An antibody Fv against a Helicobacter RelE/StbE toxin

The starting design is an antibody Fv that sits on a RelE/StbE family addiction module toxin from Helicobacter, mostly through its heavy-chain loops.

Target: MKVQNQRVFLELKKLCQMTSLFKRMLKSLNPQDLSKLKIMIRTILSGKQLPRNYAKHPLKSQATYLDCHVRPDLVLIYRHDNSGLLLVDLGKHNKVFKK

Starting design: VH: QVQLQQSGAELVKPGASVKISCKASGYTFTSYAINWVKQRPGKGLEWIGQILPIFDEANYNGKFKGKATLTADKSSSTAYMQFSSLTSEDSAVYFCARHNVMTGSEFLYWGQGTTLTVSS VL: DIQMTQTTSSLSASLGDRVSISCRASQDVSINLNWYQQKPDGTVKLLIHYKTRLQSGVPSRFSGSGFGTDYSLTITNLEQEDIATYFCQQNKSVPDTFGAGTKLEIK

This is the structural model for those sequences.
Amino acid sequence: MKVQNQRVFLELKKLCQMTSLFKRMLKSLNPQDLSKLKIMIRTILSGKQLPRNYAKHPLKSQATYLDCHVRPDLVLIYRHDNSGLLLVDLGKHNKVFKK
Amino acid sequence: QVQLQQSGAELVKPGASVKISCKASGYTFTSYAINWVKQRPGKGLEWIGQILPIFDEANYNGKFKGKATLTADKSSSTAYMQFSSLTSEDSAVYFCARHNVMTGSEFLYWGQGTTLTVSS
Amino acid sequence: DIQMTQTTSSLSASLGDRVSISCRASQDVSINLNWYQQKPDGTVKLLIHYKTRLQSGVPSRFSGSGFGTDYSLTITNLEQEDIATYFCQQNKSVPDTFGAGTKLEIK
């Protein structure tokens, strides 16, 4: 994991839980997308300012999971409930939604 | 299950300061903002602002910036709102509230309210 | 800021009635419109979110509607427990803003 990606991983570990799948995808994320991801996580935790087109789409088979677009073709799958925030998957639209 | 328990009523004089608490239980405190809402007797509701406990950061409605200070104590799962230089205009019921999991800023869980009376 | 106007401050109705409570926004807020109920003891709960969706546990006799800048909360078959003050809220734009409330009373 590159130095910047390792720093973001340590920051996220303090904020939320992460699946093994998400951790693998984080390792190869470029610096611009890392920065956008951090902003998106902060926005999710505040409960405000998520653009409607980037948030709130329950997965058809798993109503407790949500998606948002870190950018147009980079999608975060997450769960935010009373136990906290879980980051599940991160990747291109066509790969994330085939699952 | 999720509960927001607020501190008791306050009777204070103009010019004083007061600190109202909101103790959260039944969820991971650092994973949600705590919002504060003002209700004047017989009037509507006004959003004051929110505290993000994990970052110890607050966002304010511009109308309340400089009047209210929002903080949180992660170890006790408690949010605080402090007022300074109180006037009769600050007499109101104050609520803390937590937003919904799915959609943003609609408030699903509410504290019981704290009545603040500012009188000479 | 987006202003939310509830021009009717109080409304009297009989048990079993159908009532509608109006809320007007200073601009179109689409589905970013919510309704809250405040009981006489001061407790507040969410009734409607996304303009038309009932929050879990809310009776189906409550419904929300609206188009453009005009929004309504409708209660059918009015029951004693519906005695409360009802507030609309927009969450399209920060700061969140609320109407002044409409108090529902039984005559």

Numbering is sequential along each chain. Antibody residues are marked heavy or light, and all others belong to the target. Heavy CDR1 lies along the strand and loop from His80 to Gly84, while heavy CDR2 covers helical Leu15, Arg42, Leu45 and Ser46. Heavy CDR3 and the light chain meet the loop from Gly47 to Arg52.

All structures and binding effects here are computed, and none was measured. Each round alters the best design so far, called the template.

The first round combines heavy p.Gly26Ala, p.Tyr27Gly, p.Ala33Tyr and p.Met102Val. Heavy Gly26 grazes Asn82, heavy Tyr27 rests against it, heavy Ala33 meets Leu45 and Ser46, and heavy Met102 brushes Leu66. The result is a large predicted loss. No reliable pose emerges, though removing one ring and crowding another into a close backbone contact could both hurt.

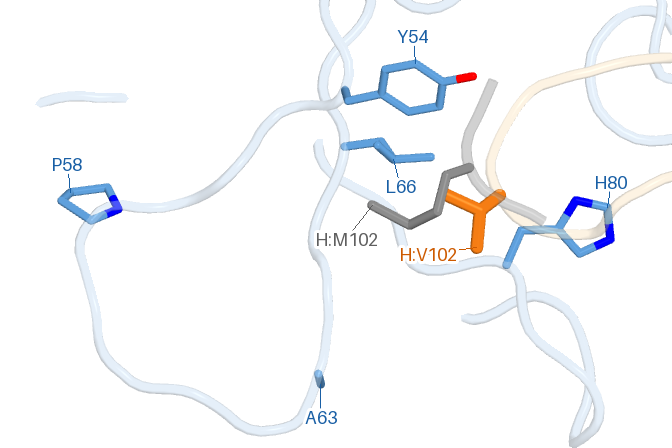
Heavy p.Met102Val near Leu66 and His80, with the old side chain gray, the new one orange and target residues blue. In every panel, a dashed line is a polar contact in that particular model; only those that persist from model to model count as bonds in the text.

Round two brings heavy p.Tyr32His and p.Ser105Asn, with light p.Asn32Tyr and p.Lys92Asp. Heavy Tyr32 lies against His80 and Asp81, heavy Ser105 touches Gly47 and Lys48, and neither light residue has a lasting contact. Predicted binding is improved, and this becomes the template. Heavy His32 hydrogen-bonds to His80, and heavy Asn105 to Gln49. Light Tyr32 leans on Gln49 and Arg52, while light Asp92 forms a salt bridge with Arg52. Offering arginine an opposite charge plausibly helps, but no substitution is isolated.

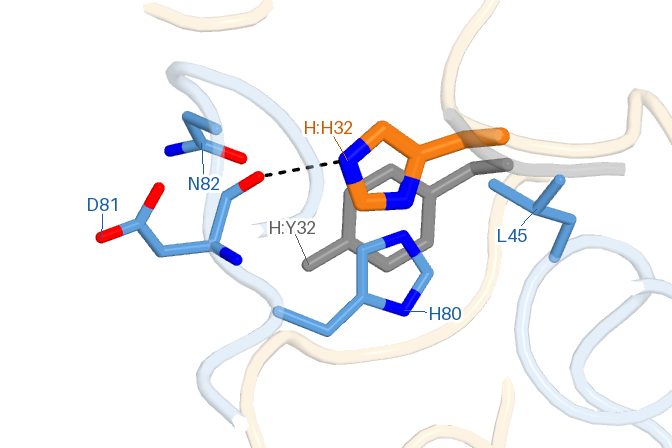
Heavy p.Tyr32His beside His80, Asp81 and Asn82.

Next come heavy p.His32Pro and p.Phe55Tyr, plus light p.Ser30Lys. Heavy His32 bonds to His80 and Asp81, heavy Phe55 covers Leu15, Arg42 and Leu45, and light Ser30 skims Arg52. The variant is predicted to bind far worse. Its placement is uncertain, but proline cannot supply histidine's hydrogen bonds, and lysine may repel Arg52.

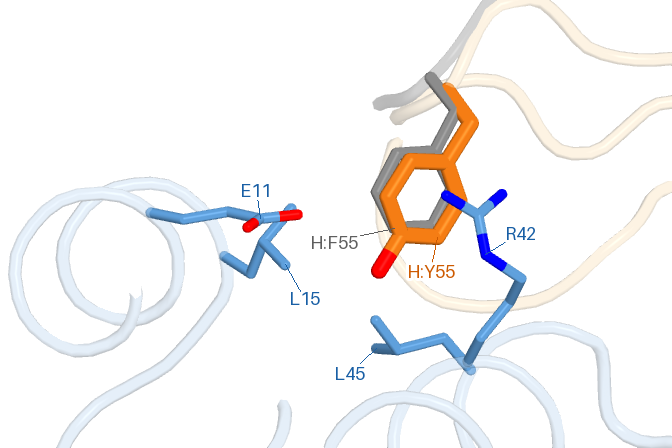
Heavy p.Phe55Tyr among Leu15, Arg42 and Leu45.

Round four tests heavy p.Val101Trp, at a CDR3 residue resting on Asp81. This gives a predicted gain and is carried forward. Tryptophan still touches Asp81, perhaps covering more surface. With hydrogen bonds to the Asp81 and Ser83 backbones lost nearby, the contacts do not readily explain the gain.

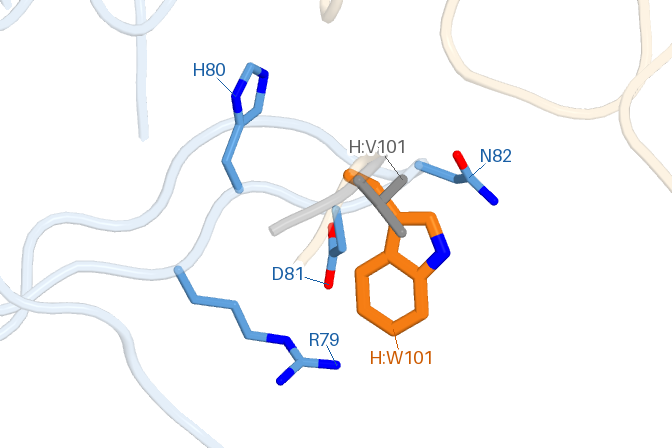
Heavy p.Val101Trp near His80 and Asp81.

Round five makes heavy p.Ser31Arg, p.Phe55Leu and p.Tyr109Phe, with light p.Asp96Glu. The backbone of heavy Ser31 bonds to His80, and heavy Phe55 spans its helical patch. Heavy Tyr109 only grazes Asn82, as light Asp96 does Lys48. A weaker binder is expected. Heavy Arg31 reaches Leu15 and Gly84, but heavy Leu55 keeps only Leu15, and both glancing contacts fade. Poorer coverage of the helices may outweigh the additions.

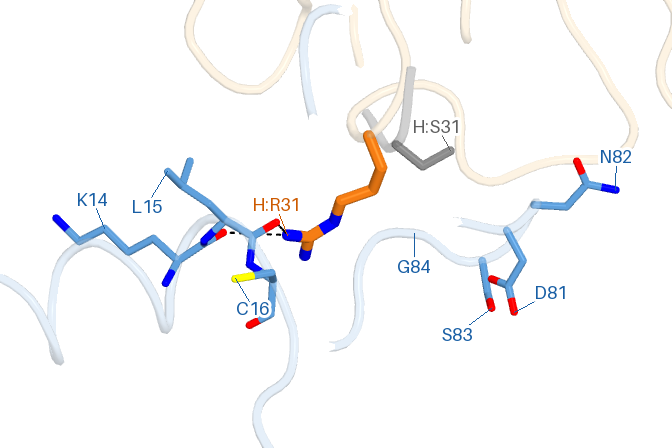
Heavy p.Ser31Arg near Leu15 and Gly84.

In round six, the substitutions are heavy p.Leu52Val, p.Phe55Ile and p.Arg98Lys. The original residues respectively touch Ser46, cover the helical patch and hydrogen-bond to Asn82. Predicted binding is reduced. Heavy Val52 adds Leu45, but heavy Ile55 gives up Arg42 and Leu45, and heavy Lys98 scarcely reaches Asn82. The missing ring, the missing hydrogen bond or both could be responsible.

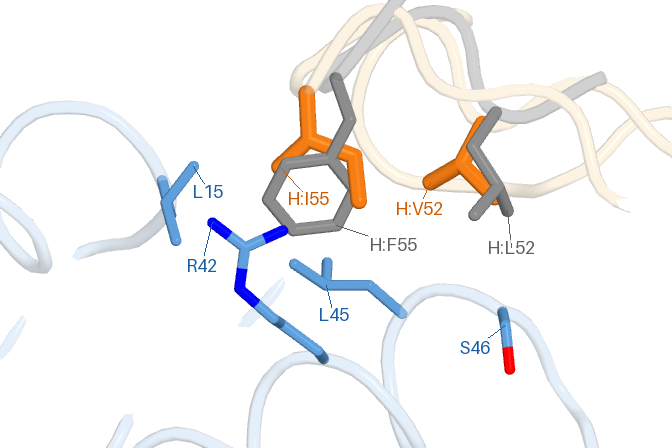
Heavy p.Phe55Ile and p.Leu52Val facing Leu15, Arg42, Leu45 and Ser46.

Round seven tries heavy p.Thr28Ile alone, where threonine pairs backbone to backbone with Asn82 and touches Ser83. It is predicted to bind worse. Isoleucine keeps those contacts and adds Gly84, so the contacts leave the loss unexplained.

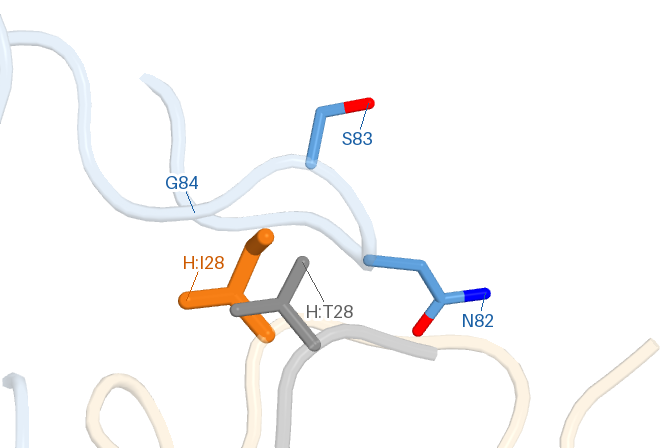
Heavy p.Thr28Ile along Asn82, Ser83 and Gly84.

Round eight pairs heavy p.Ile54Met and p.Thr103Ser with light p.Tyr32Ala and p.Arg53Lys. Heavy Ile54 sits on Leu15 and Leu45, and light Tyr32 on Gln49. Heavy Thr103 and light Arg53 skim Leu59, the latter also Ser61. The predicted loss is large. Heavy Met54 lets go of Leu45, heavy Ser103 only brushes Gly47, and both new light residues lose touch. Light Asp28 also drops its backbone bond to Arg52, suggesting that both chains loosen their hold.

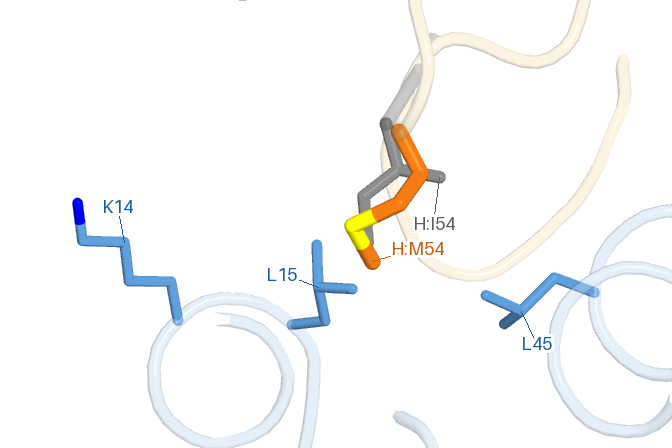
Heavy p.Ile54Met near Leu15 and Leu45.

Heavy p.Thr103Leu follows, at a residue in marginal contact with Leu59. Predicted binding is reduced. Leucine finds no steady partner, so it may simply leave a greasy side chain exposed.

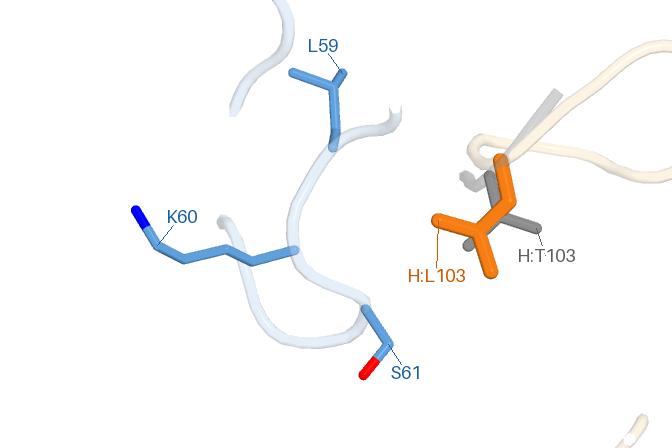
Heavy p.Thr103Leu near Leu59, Lys60 and Ser61.

Round ten turns to light p.Val94Tyr, where valine lies against Lys48. Predicted binding is essentially unchanged, and the template stays. Tyrosine meets the same lysine while heavy Ala33 loses Ser46, so the larger ring appears to offer no net benefit.

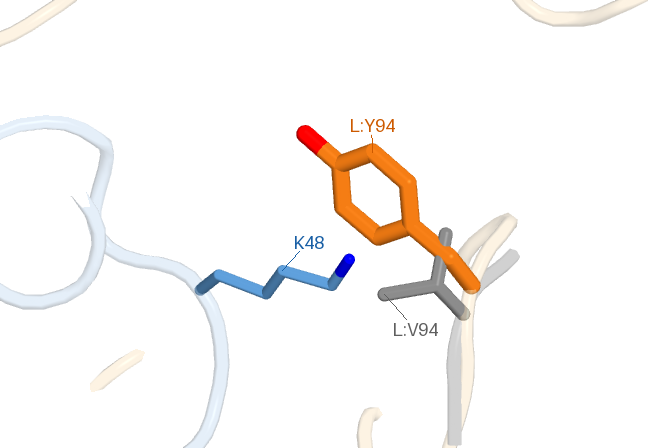
Light p.Val94Tyr beside Lys48.

Round eleven combines heavy p.Ser31Thr, p.Asn35Pro, p.Phe55Ile and p.Arg98Phe. Heavy Ser31 and Arg98 bond to His80 and Asn82 respectively, heavy Asn35 brushes Lys48, and heavy Phe55 covers the helices. This is expected to be a much weaker binder. It has no dependable pose. Proline may distort the base of heavy CDR1, and phenylalanine cannot replace arginine's hydrogen bond.

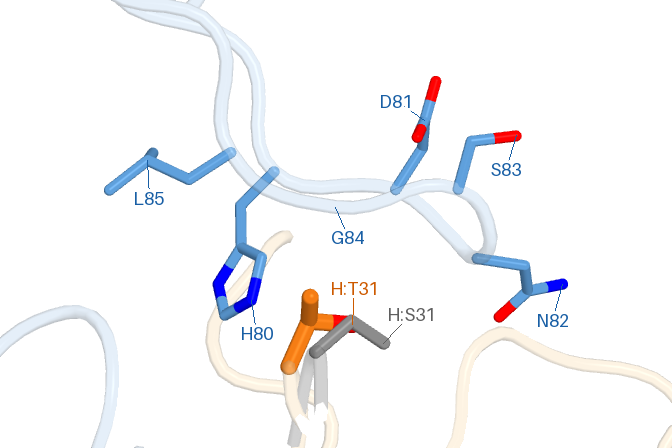
Heavy p.Ser31Thr, laid onto the template's pose, near His80 and Gly84.

Round twelve makes only heavy p.Ile54Leu, at the residue lying on Leu15 and Leu45. Predicted binding is sharply reduced, and the complex no longer settles into a trustworthy pose. These residues are isomers, which suggests that isoleucine's branching matters for the fit or the loop's shape.

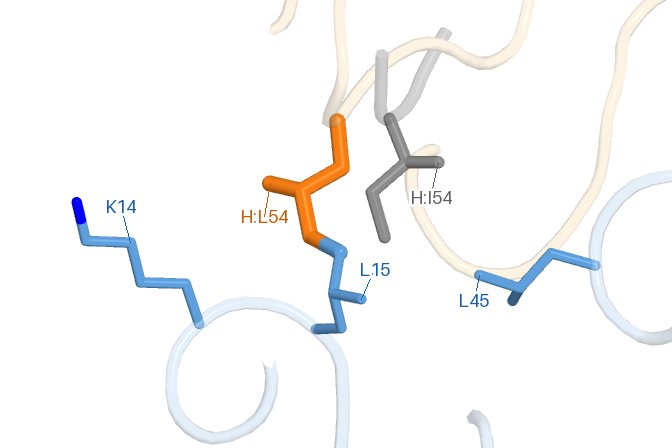
Heavy p.Ile54Leu near Lys14, Leu15 and Leu45.

Round thirteen joins heavy p.Thr28Ile, p.Ser31Leu and p.Trp101Val. Heavy Thr28 meets Asn82 and Ser83, heavy Ser31 bonds to His80, and heavy Trp101 rests on Asp81. A large predicted gain makes this the template. Heavy Leu31 retains the backbone bond and adds packing against Leu45 and Gly84, while heavy Ile28 preserves threonine's contacts. Heavy Val101 now touches His80 and bonds through its backbone to Lys56. Since heavy Ile28 and Val101 each fared worse in earlier single comparisons, leucine filling a nonpolar gap is a tempting explanation, but the three may depend on one another.

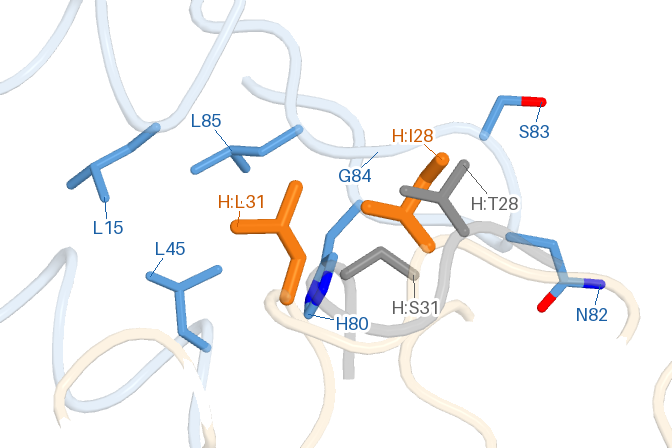
Heavy p.Ser31Leu and p.Thr28Ile near Leu45, His80, Asn82 and Gly84.

Round fourteen introduces heavy p.Gly26Pro, p.Leu31Asp and p.Tyr109Phe. Heavy Gly26 and Tyr109 skim Asn82, while heavy Leu31 contacts Leu45, His80 and Gly84. The design is predicted to bind much worse. No credible pose remains, but a charge beside Leu45 and a stiffened loop are both plausible causes.

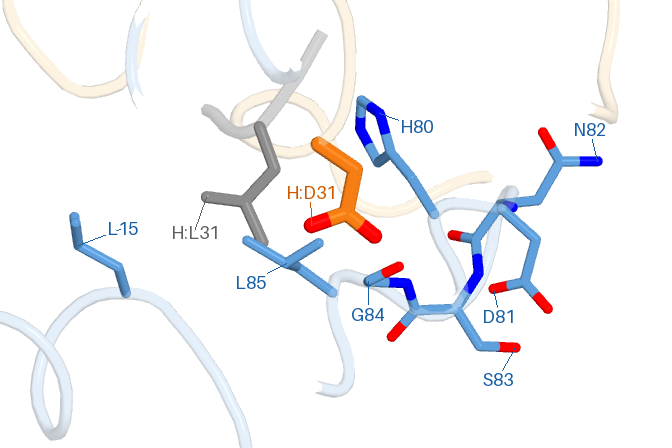
Heavy p.Leu31Asp, laid onto the template's pose, near His80 and Gly84.

Round fifteen makes heavy p.His32Tyr, p.Leu52Ala and p.His99Lys, with light p.Asp92Tyr. Heavy His32 meets His80 and Asp81, heavy Leu52 covers Leu45 and Ser46, heavy His99 holds Ser46 and Gly47, and light Asp92 pairs with Arg52. The outcome is a predicted loss. Heavy Tyr32 bonds to the backbone from His80 to Asn82, but heavy Ala52 loses Leu45 and heavy Lys99 disengages. Light Tyr92 trades the salt bridge for packing on Arg52 and a backbone bond to Gln49. The new contacts apparently fail to compensate.

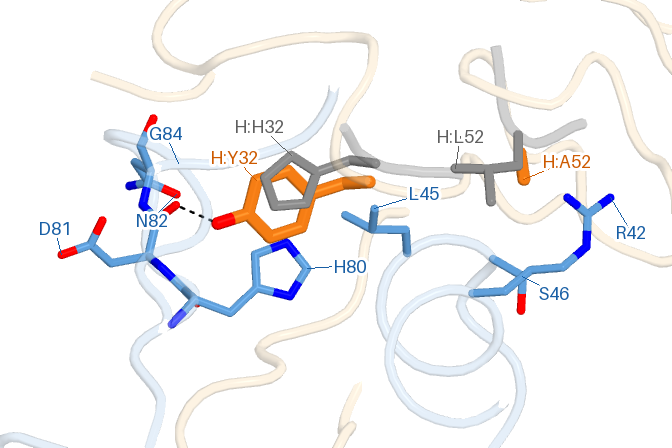
Heavy p.His32Tyr and p.Leu52Ala near Leu45, Ser46, His80 and Asp81.

The best design comes from round thirteen. It carries heavy p.Thr28Ile, p.Ser31Leu, p.Tyr32His and p.Ser105Asn, plus light p.Asn32Tyr and p.Lys92Asp, with heavy Val101 restored. Its interface is modelled with confidence, and it is predicted to bind far better than the start.

Final design: VH: QVQLQQSGAELVKPGASVKISCKASGYIFTLHAINWVKQRPGKGLEWIGQILPIFDEANYNGKFKGKATLTADKSSSTAYMQFSSLTSEDSAVYFCARHNVMTGNEFLYWGQGTTLTVSS VL: DIQMTQTTSSLSASLGDRVSISCRASQDVSIYLNWYQQKPDGTVKLLIHYKTRLQSGVPSRFSGSGFGTDYSLTITNLEQEDIATYFCQQNDSVPDTFGAGTKLEIK

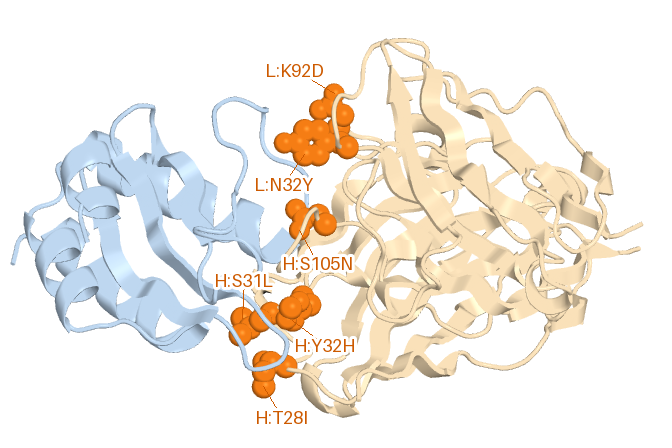
The final complex, with the target pale blue, the binder pale orange and side chains that differ from the start as orange spheres.

On this target, the predictions favor close nonpolar coverage of Leu15 and Leu45, supplied by heavy Leu31, Leu52, Ile54 and Phe55. Shape seems important: even leucine fails to stand in for heavy Ile54, and every variant replacing heavy Phe55 loses ground, though always alongside other substitutions.

Around that patch, the favored design is polar. Heavy CDR1 bonds to the stretch from His80 to Asn82 through its backbone and heavy His32, with heavy Arg98 also holding Asn82. Heavy His99 and Asn105 bond to the backbone of Ser46 and Gly47. Acidic heavy Glu57 and light Asp92 answer Arg42 and Arg52, and the ring of light Tyr32 lies on Gln49 and Arg52.

The predictions argue against prolines in or beside heavy CDR1, charge at heavy position 31 and smaller side chains over the helices, although that evidence comes from combined substitutions. Extra bulk at heavy position 103 or light position 94 brings no predicted benefit.